# Side-chain swaps in a minibinder against a GntR C-terminal domain

The target was a GntR C-terminal domain-containing protein from Alphaproteobacteria.

Target sequence: MRARIILEPPISAVAAVSAGSQDVALLRELALRSREATDWAEYEAADDAFHKALAAVTGNHLLMAVLGMLSTVRGRAQWQRGHDAAFSKARKREYALRQGDVHLAIVDAVANKNGVLASETMRQHLAYIDHLFSA

Starting binder sequence: SPLTAAERIRALNRGAERQDRRLLRRKRRAGDPQAARAVRDLRRAVRRLYRYLSEILDRRRAAGGDSSFEAVLAEA

Structure prediction before any mutation:
């Protein structure tokens, strides 16, 4: 989590000052897809795609590669935790709805060219996830 | 042939730093101080990540544990 907390809030700020309308449309589609997910694999794929798409807006393709590598390693660990949580569909749906709403808030900040809000919303998002899944 | 964890961390840092410098130059030319700040903060974040990954690698090597790139990233 710490690598993402270091990197993704500044990525969100740069995305907000760089994004075009097609970028915003893709980010919104991915945020909605993560929000509407009904199983863990669907949610993880949409969430991963959202964060990679956000990095791609910066035009820094090495940041996409870094996030991809972090996502691959994290997916293995979360896959094990997700396996244990797979027996609570209500909890998964509530989580997807909550995280999808936060993704939409980040998209709105990006669409409004508000780099500070995009960064702060992402920071709060990742801090919440870190707190929720830390022992 | 696979790269070592140290080589991969170094390559990521150099490539990201080069691209961040290019972005900063572009945003400064546009005269947008908010954009310039955002790019500068991202550049600082990349440097912090490089130091953090290097620190994890050094600790794992000193402990004699798994110091693969995958293990470093999993801790990060």
């Amino acid at each position: 989590m710490r690598a993402r907390i270091i990197l993704e809030p500044p990525i969100s700020a740069v995305a907000a000052v760089s994004a075009g309308s097609q970028d915003v449309a893709l980010l919104r589609e991915l945020a909605l897809r993560s929000r509407e997910a009904t199983d863990w694999a669907e949610y993880e794929a949409a969430d991963d795609a959202f964060h990679k798409a956000l990095a791609a807006v910066t035009g820094n393709h090495l940041l996409m590669a870094v996030l991809g590598m972090l996502s691959t390693v994290r997916g293995r660990a979360q896959w094990q935790r997700g396996h244990d949580a797979a027996f609570s569909k209500a909890r998964k749906r509530e989580y997807a709805l909550r995280q999808g709403d936060v993704h939409l808030a980040i998209v709105d900040a990006v669409a409004n060219k508000n780099g500070v809000l995009a960064s702060e919303t992402m920071r709060q998002h990742l801090a919440y996830i870190d707190h929720l899944f830390s022992a | 042939s696979p790269l070592t964890a140290a080589e991969r961390i170094r390559a990521l840092n150099r490539g990201a730093e080069r691209q961040d410098r290019r972005l900063l130059r572009r945003k400064r030319r546009a005269g947008d101080p908010q954009a310039a700040r955002a790019v500068r903060d991202l550049r600082r974040a990349v440097r912090r990540l490089y130091r953090y990954l290097s620190e994890i690698l050094d600790r794992r090597r000193a402990a004699g544990g798994d110091s693969s790139f995958e293990a470093v990233l999993a801790e990060a």

All structures were generated by a model, and the effects on binding were predicted from them rather than measured.

## Contacts across the three binder helices

The first mutant, L42E/F69Y, changed binder L42, which lay on target P10, I11, V14 and L63 from helix 2, and F69, which met target M69 from helix 3. The prediction was essentially unchanged. E42 retained target V14 and L63, and Y69 stayed on M69. The contacts did not explain why glutamate was tolerated on so nonpolar a patch.

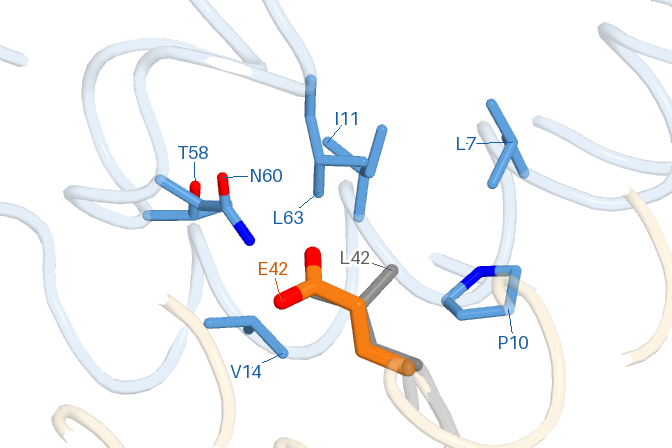
L42E near target P10, I11, V14 and L63, with the old side chain gray, the new one orange and target residues blue. Only one of the repeated predictions is pictured each time, with dashes for its possible hydrogen bonds; the discussion ignores those that don't recur across predictions.

G15Y/V39L replaced a helix 1 glycine that grazed target L62 and a helix 2 valine resting on target V14. It came out about level with the start. Y15 packed against target L62 and L39 kept V14, but binder Q19 lost target N60 and H61, possibly cancelling any benefit.

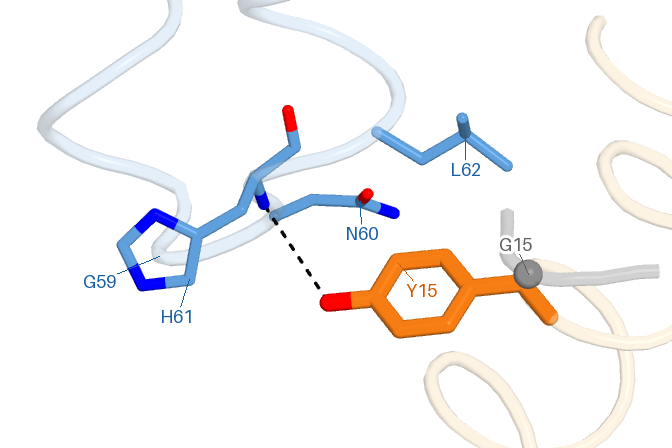
G15Y beside target N60, H61 and L62.

In R8K/E70Y/L73F, binder R8 had only brushed target M69, and E70 target V73, whereas L73 had sat on target M69, L70 and V73. Predicted binding hardly moved, and the starting design remained the reference. K8 made no lasting contact, Y70 leaned on target V73, and F73 exchanged V73 for V66, apparently redistributing the packing without improving it.

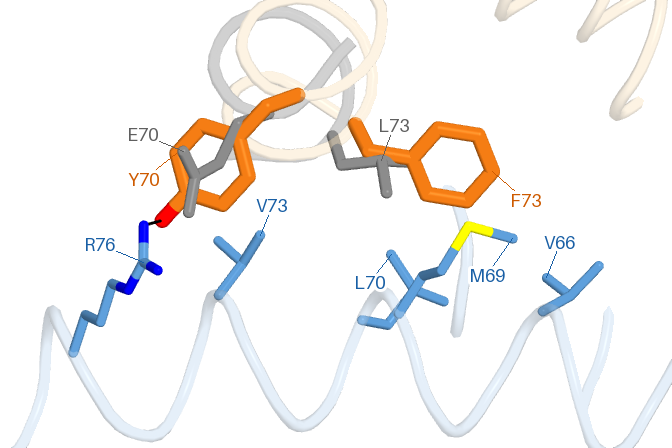
L73F and E70Y with target V66, M69, L70 and V73.

R28E/L49F/Y52H altered binder R28, which had no stable partner, and two helix 2 residues: L49, on target A3 and L7, and Y52, on target R2 and I6. It gave a predicted gain and became the best design so far. F49 additionally reached target V66, which binder L12 released, while H52 kept the tyrosine's partners and E28 stayed free. The larger ring probably filled the space between two target helices better, although the swaps were not separated here.

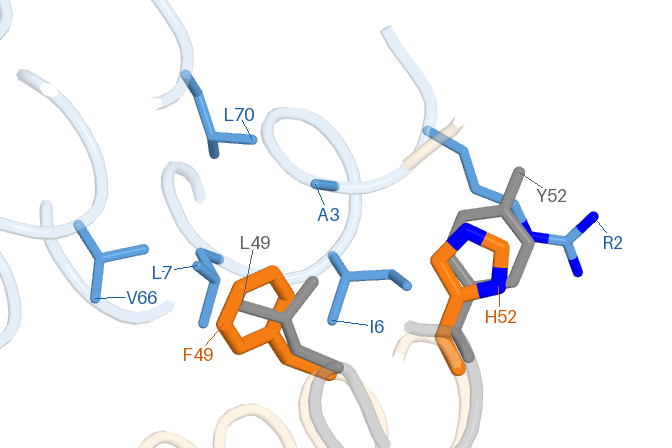
L49F and Y52H among target R2, A3, I6, L7 and V66.

## The flanks formed by helices 1 and 3

D20Q replaced a helix 1 aspartate that hydrogen-bonded to N60 in a target loop. The model saw little difference, and the swap was not kept. Q20 only skimmed target N60 and L63, suggesting that the bond had contributed little.

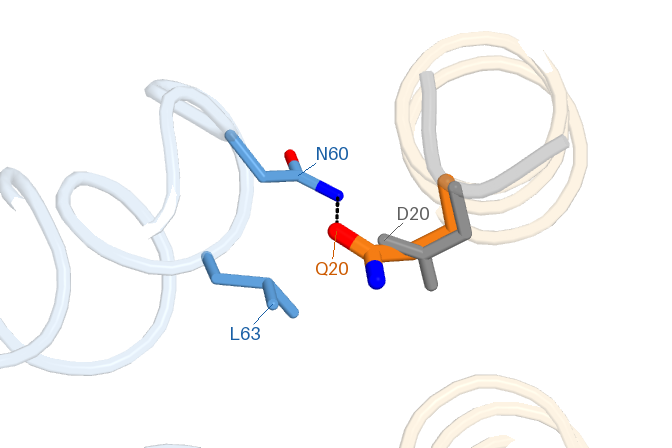
D20Q next to target N60 and L63.

L12A/A74V changed binder L12, by then in light contact with target L62, V66 and M69, and A74, which touched target V73 and formed a backbone hydrogen bond with R74. This mutant was less likely to bind, by the model, and was dropped. A12 had no persistent contact, and V74 kept target V73 without the bond. Either the smaller nonpolar surface or the missing bond could have been responsible.

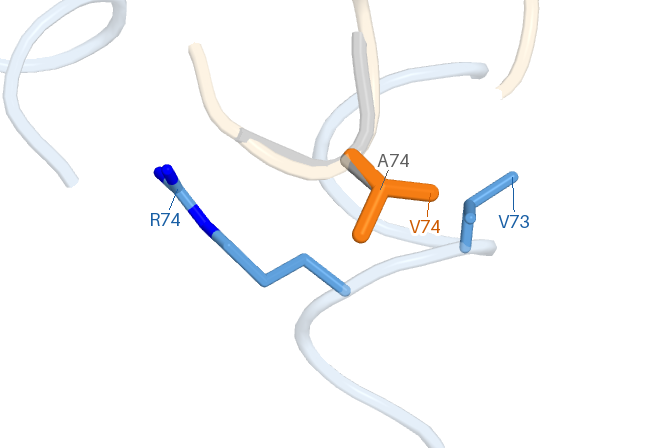
A74V beside target V73 and R74.

F69L exchanged the binder ring lying on target M69 for a leucine. The result was a near tie in the prediction, leaving the best design so far in place. L69 had no regular partner, so this contact appeared dispensable.

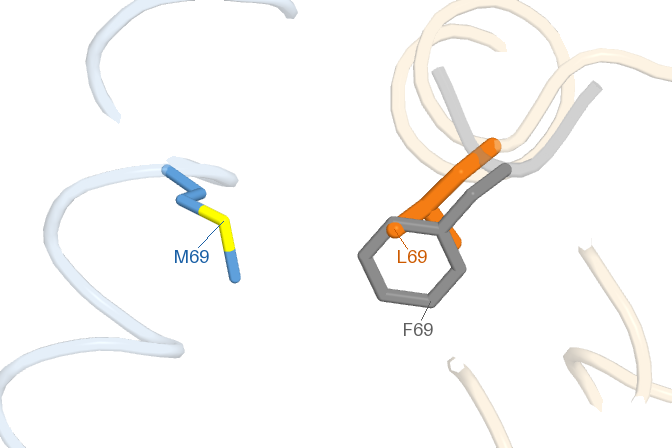
F69L opposite target M69.

## The nonpolar face of helix 2 and its surroundings

K27R/L42I combined swaps at binder K27, hydrogen-bonded to the backbone of target V17, and L42, on target P10, I11, V14 and L63. A predicted loss followed, and neither was retained. R27 bonded to target S18 instead, while I42 kept the leucine's partners. Binder L23 gained target N60, but A16 and Q19 lost it, and binder V39 left target V14. Isoleucine, which branches close to the backbone, may have disturbed its neighbors' fit, though R27 could also have contributed.

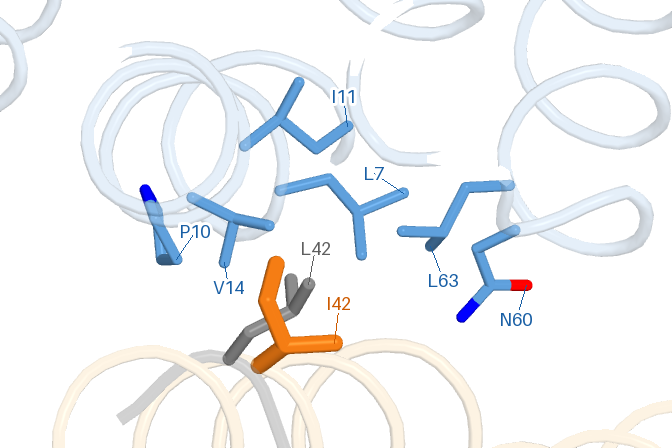
L42I with target P10, I11, V14, N60 and L63.

L42I/F49L paired the same swap at the target V14 patch with a change to binder F49, which spanned target A3, L7 and V66. It fell far behind in the prediction and was discarded. I42 again kept its partners, but L49 did not reach target V66. Binder A16, K27 and V39 also lost their contacts with target N60, V17 and V14, respectively. The steeper decline than with K27R/L42I suggested that the ring mattered.

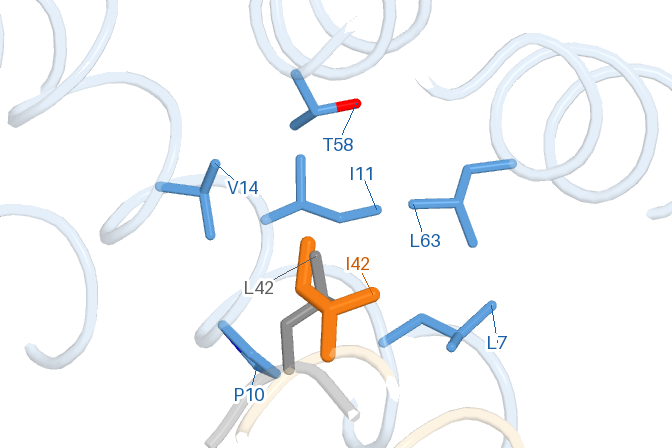
L42I facing target P10, I11, V14 and L63.

Q19T/L73W involved binder Q19, against target N60, and L73, against target M69 and L70. It came out behind in the prediction and was set aside. T19 still met target N60, while W73 added target V66, V73 and a hydrogen bond to the M69 backbone. These broader contacts offered no explanation for the loss.

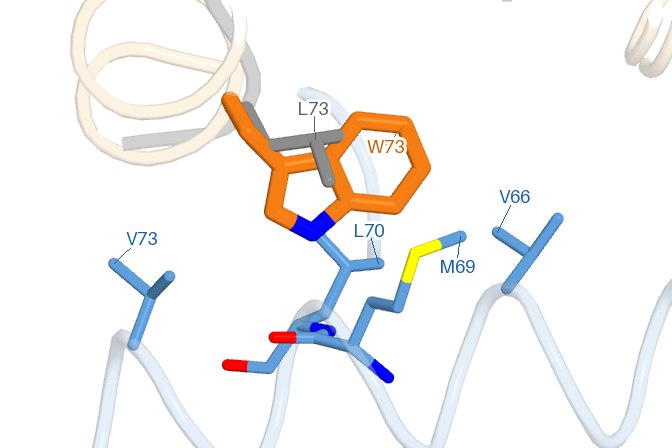
L73W among target V66, M69, L70 and V73.

D20A/A38I changed the binder aspartate bonded to target N60 and a helix 2 alanine on target A13 and V14. This mutant was more likely to bind, by the model, and took over as the best design so far. A20 scarcely met target N60, whereas I38 extended to target V17. Binder L12 regained target V66, and V39 lost target V14. Since giving up the bond had been neutral in D20Q, fuller nonpolar packing by I38 was the likelier cause, though it was never tested alone.

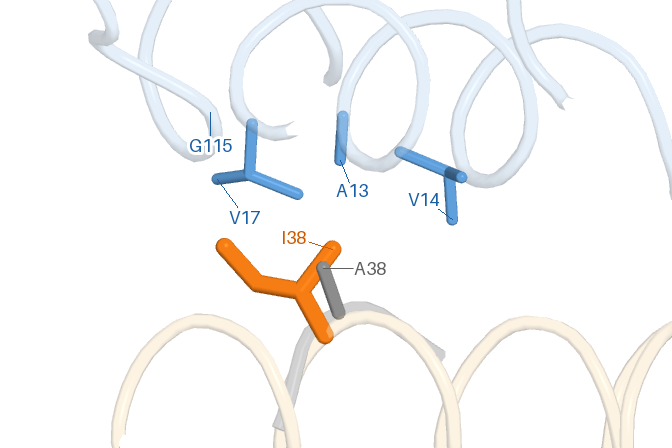
A38I against target A13, V14 and V17.

F49Y added a hydroxyl to the binder ring on target A3, L7 and V66. The model predicted a loss, so phenylalanine stayed. Y49 had the same partners, while binder L12 lost target M69. The hydroxyl was probably costly to bury in these nonpolar surroundings.

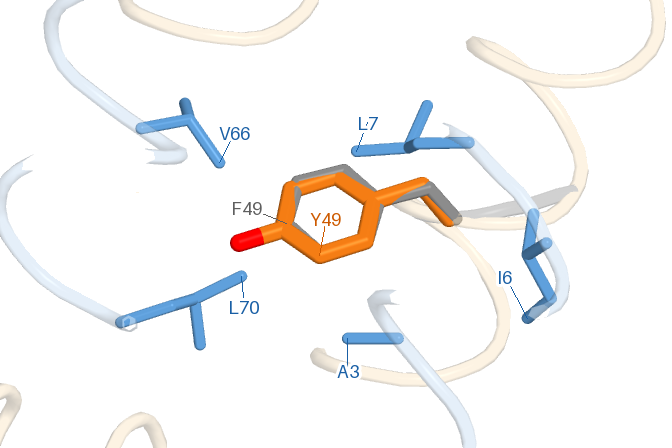
F49Y surrounded by target A3, I6, L7 and V66.

L42I/A45E/F49T changed three helix 2 residues: L42 on the target V14 patch, A45 on target I6 and P10, and F49 on target A3, L7 and V66. The predicted loss was large, and all three were rejected. The model could not place this binder reliably. A charge facing nonpolar residues and removal of the ring were both plausible causes, alongside the isoleucine.

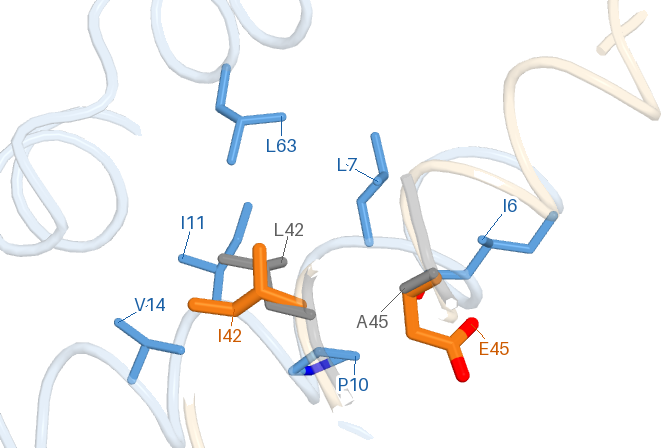
L42I and A45E laid onto the earlier design's pose, near target I6, P10, I11, V14 and L63.

In V46E/F49M/A76I, binder V46 had lightly touched target L7 and L63, F49 had covered target A3, L7 and V66, and terminal A76 had made a backbone hydrogen bond with target R74. The mutant was much less likely to bind, by the model, and went no further. The binder shifted: E46 bonded to target N60, M49 exchanged target V66 for I6 and L62, and I76 met target A3. Binder L12 and A16 lost their hold on the target. The new charge or the missing ring may have unsettled the original arrangement.

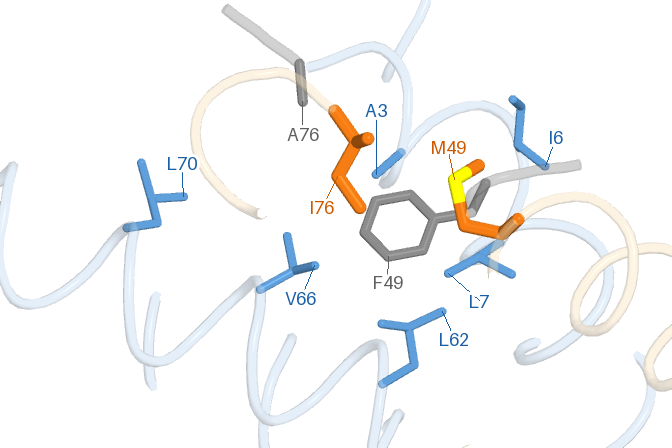
F49M and A76I with target A3, I6, L7, L62 and V66.

## The target N60 loop and the adjoining helices

A16M lengthened a helix 1 residue that touched target L63 and formed a backbone hydrogen bond with N60. It came out ahead in the prediction and was carried forward as the best design so far. M16 preserved both contacts and added target L62, probably because its flexible, nonpolar chain could cover both leucines. Elsewhere, binder A74 gained target V73, while L12 lost target M69 and L42 lost target I11.

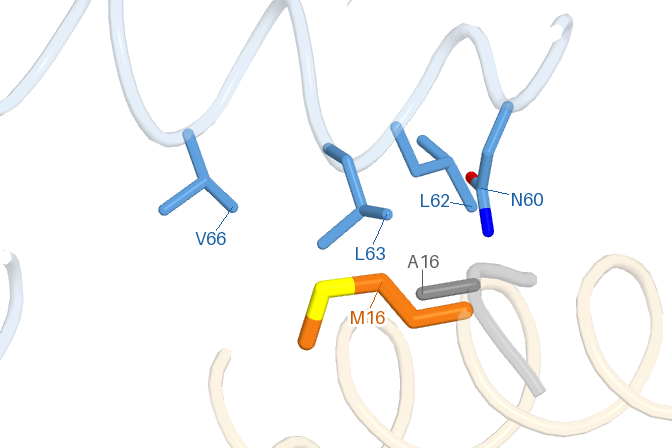
A16M beside target N60, L62 and L63.

L42R replaced the binder leucine now resting on target P10, V14 and L63. A large predicted loss resulted, and leucine was retained. R42 kept those partners, added target I11 and hydrogen-bonded to target T58, but binder M16 lost its bond to target N60. Because glutamate had been tolerated here in an earlier background, arginine's length or positive charge seemed a likelier problem than charge as such.

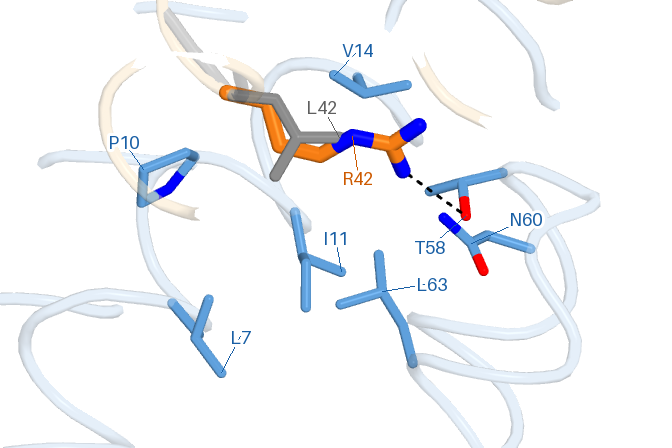
L42R near target P10, I11, V14, T58 and L63.

A35L/A45L enlarged two helix 2 alanines, A35 on target V17 and A45 on target I6 and P10. It finished far behind in the prediction and was not adopted. No dependable binding position emerged. The same had happened with the mutant containing A45E, suggesting little room at binder position 45, although neither mutant isolated that site.

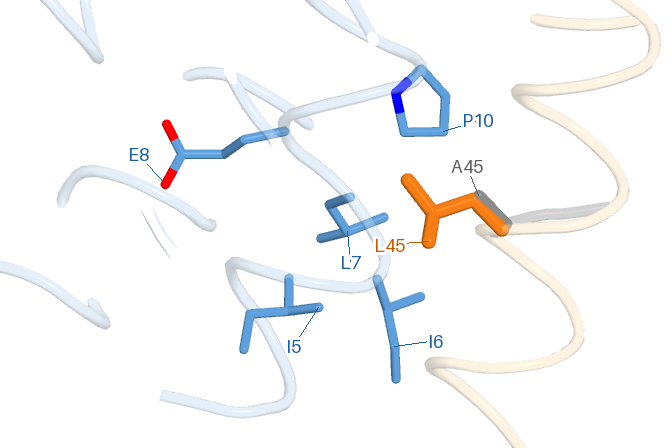
A45L laid onto the earlier design's pose, near target I6, L7 and P10.

## The overall interface

The best design overall carried A16M/D20A/R28E/A38I/L49F/Y52H. It came out far ahead of the start in the prediction, with a confidently modelled interface.

Final binder sequence: SPLTAAERIRALNRGMERQARRLLRRKERAGDPQAARIVRDLRRAVRRFYRHLSEILDRRRAAGGDSSFEAVLAEA

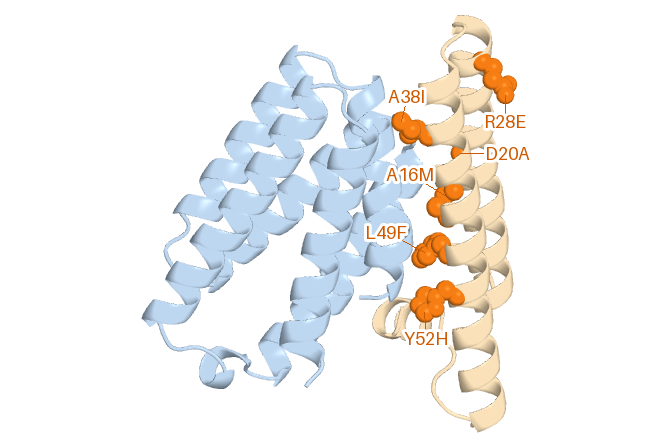
The whole final complex, with the target pale blue, the binder pale orange and side chains that differ from the start as orange spheres.

The predictions favored closely fitted nonpolar side chains along binder helix 2: isoleucine at 38 over target A13, V14 and V17, leucine at 42 against target P10, V14 and L63, and phenylalanine at 49 across target A3, L7 and V66. Small alanines at binder 35 and 45 also appeared preferable. On helix 1, the model favored methionine at 16, covering target L62 and L63 with a backbone hydrogen bond to N60, and possibly leucine at 12 against target L62 and V66. The aspartate at binder 20 and the ring at 69 seemed optional.

The predictions argued most directly against arginine at binder 42 and tyrosine at 49. Evidence from combined swaps also disfavored isoleucine at 42, non-aromatic residues at 49, larger residues at 45 and, more tentatively, tryptophan at 73. Extra contacts or hydrogen bonds did not by themselves ensure a predicted gain.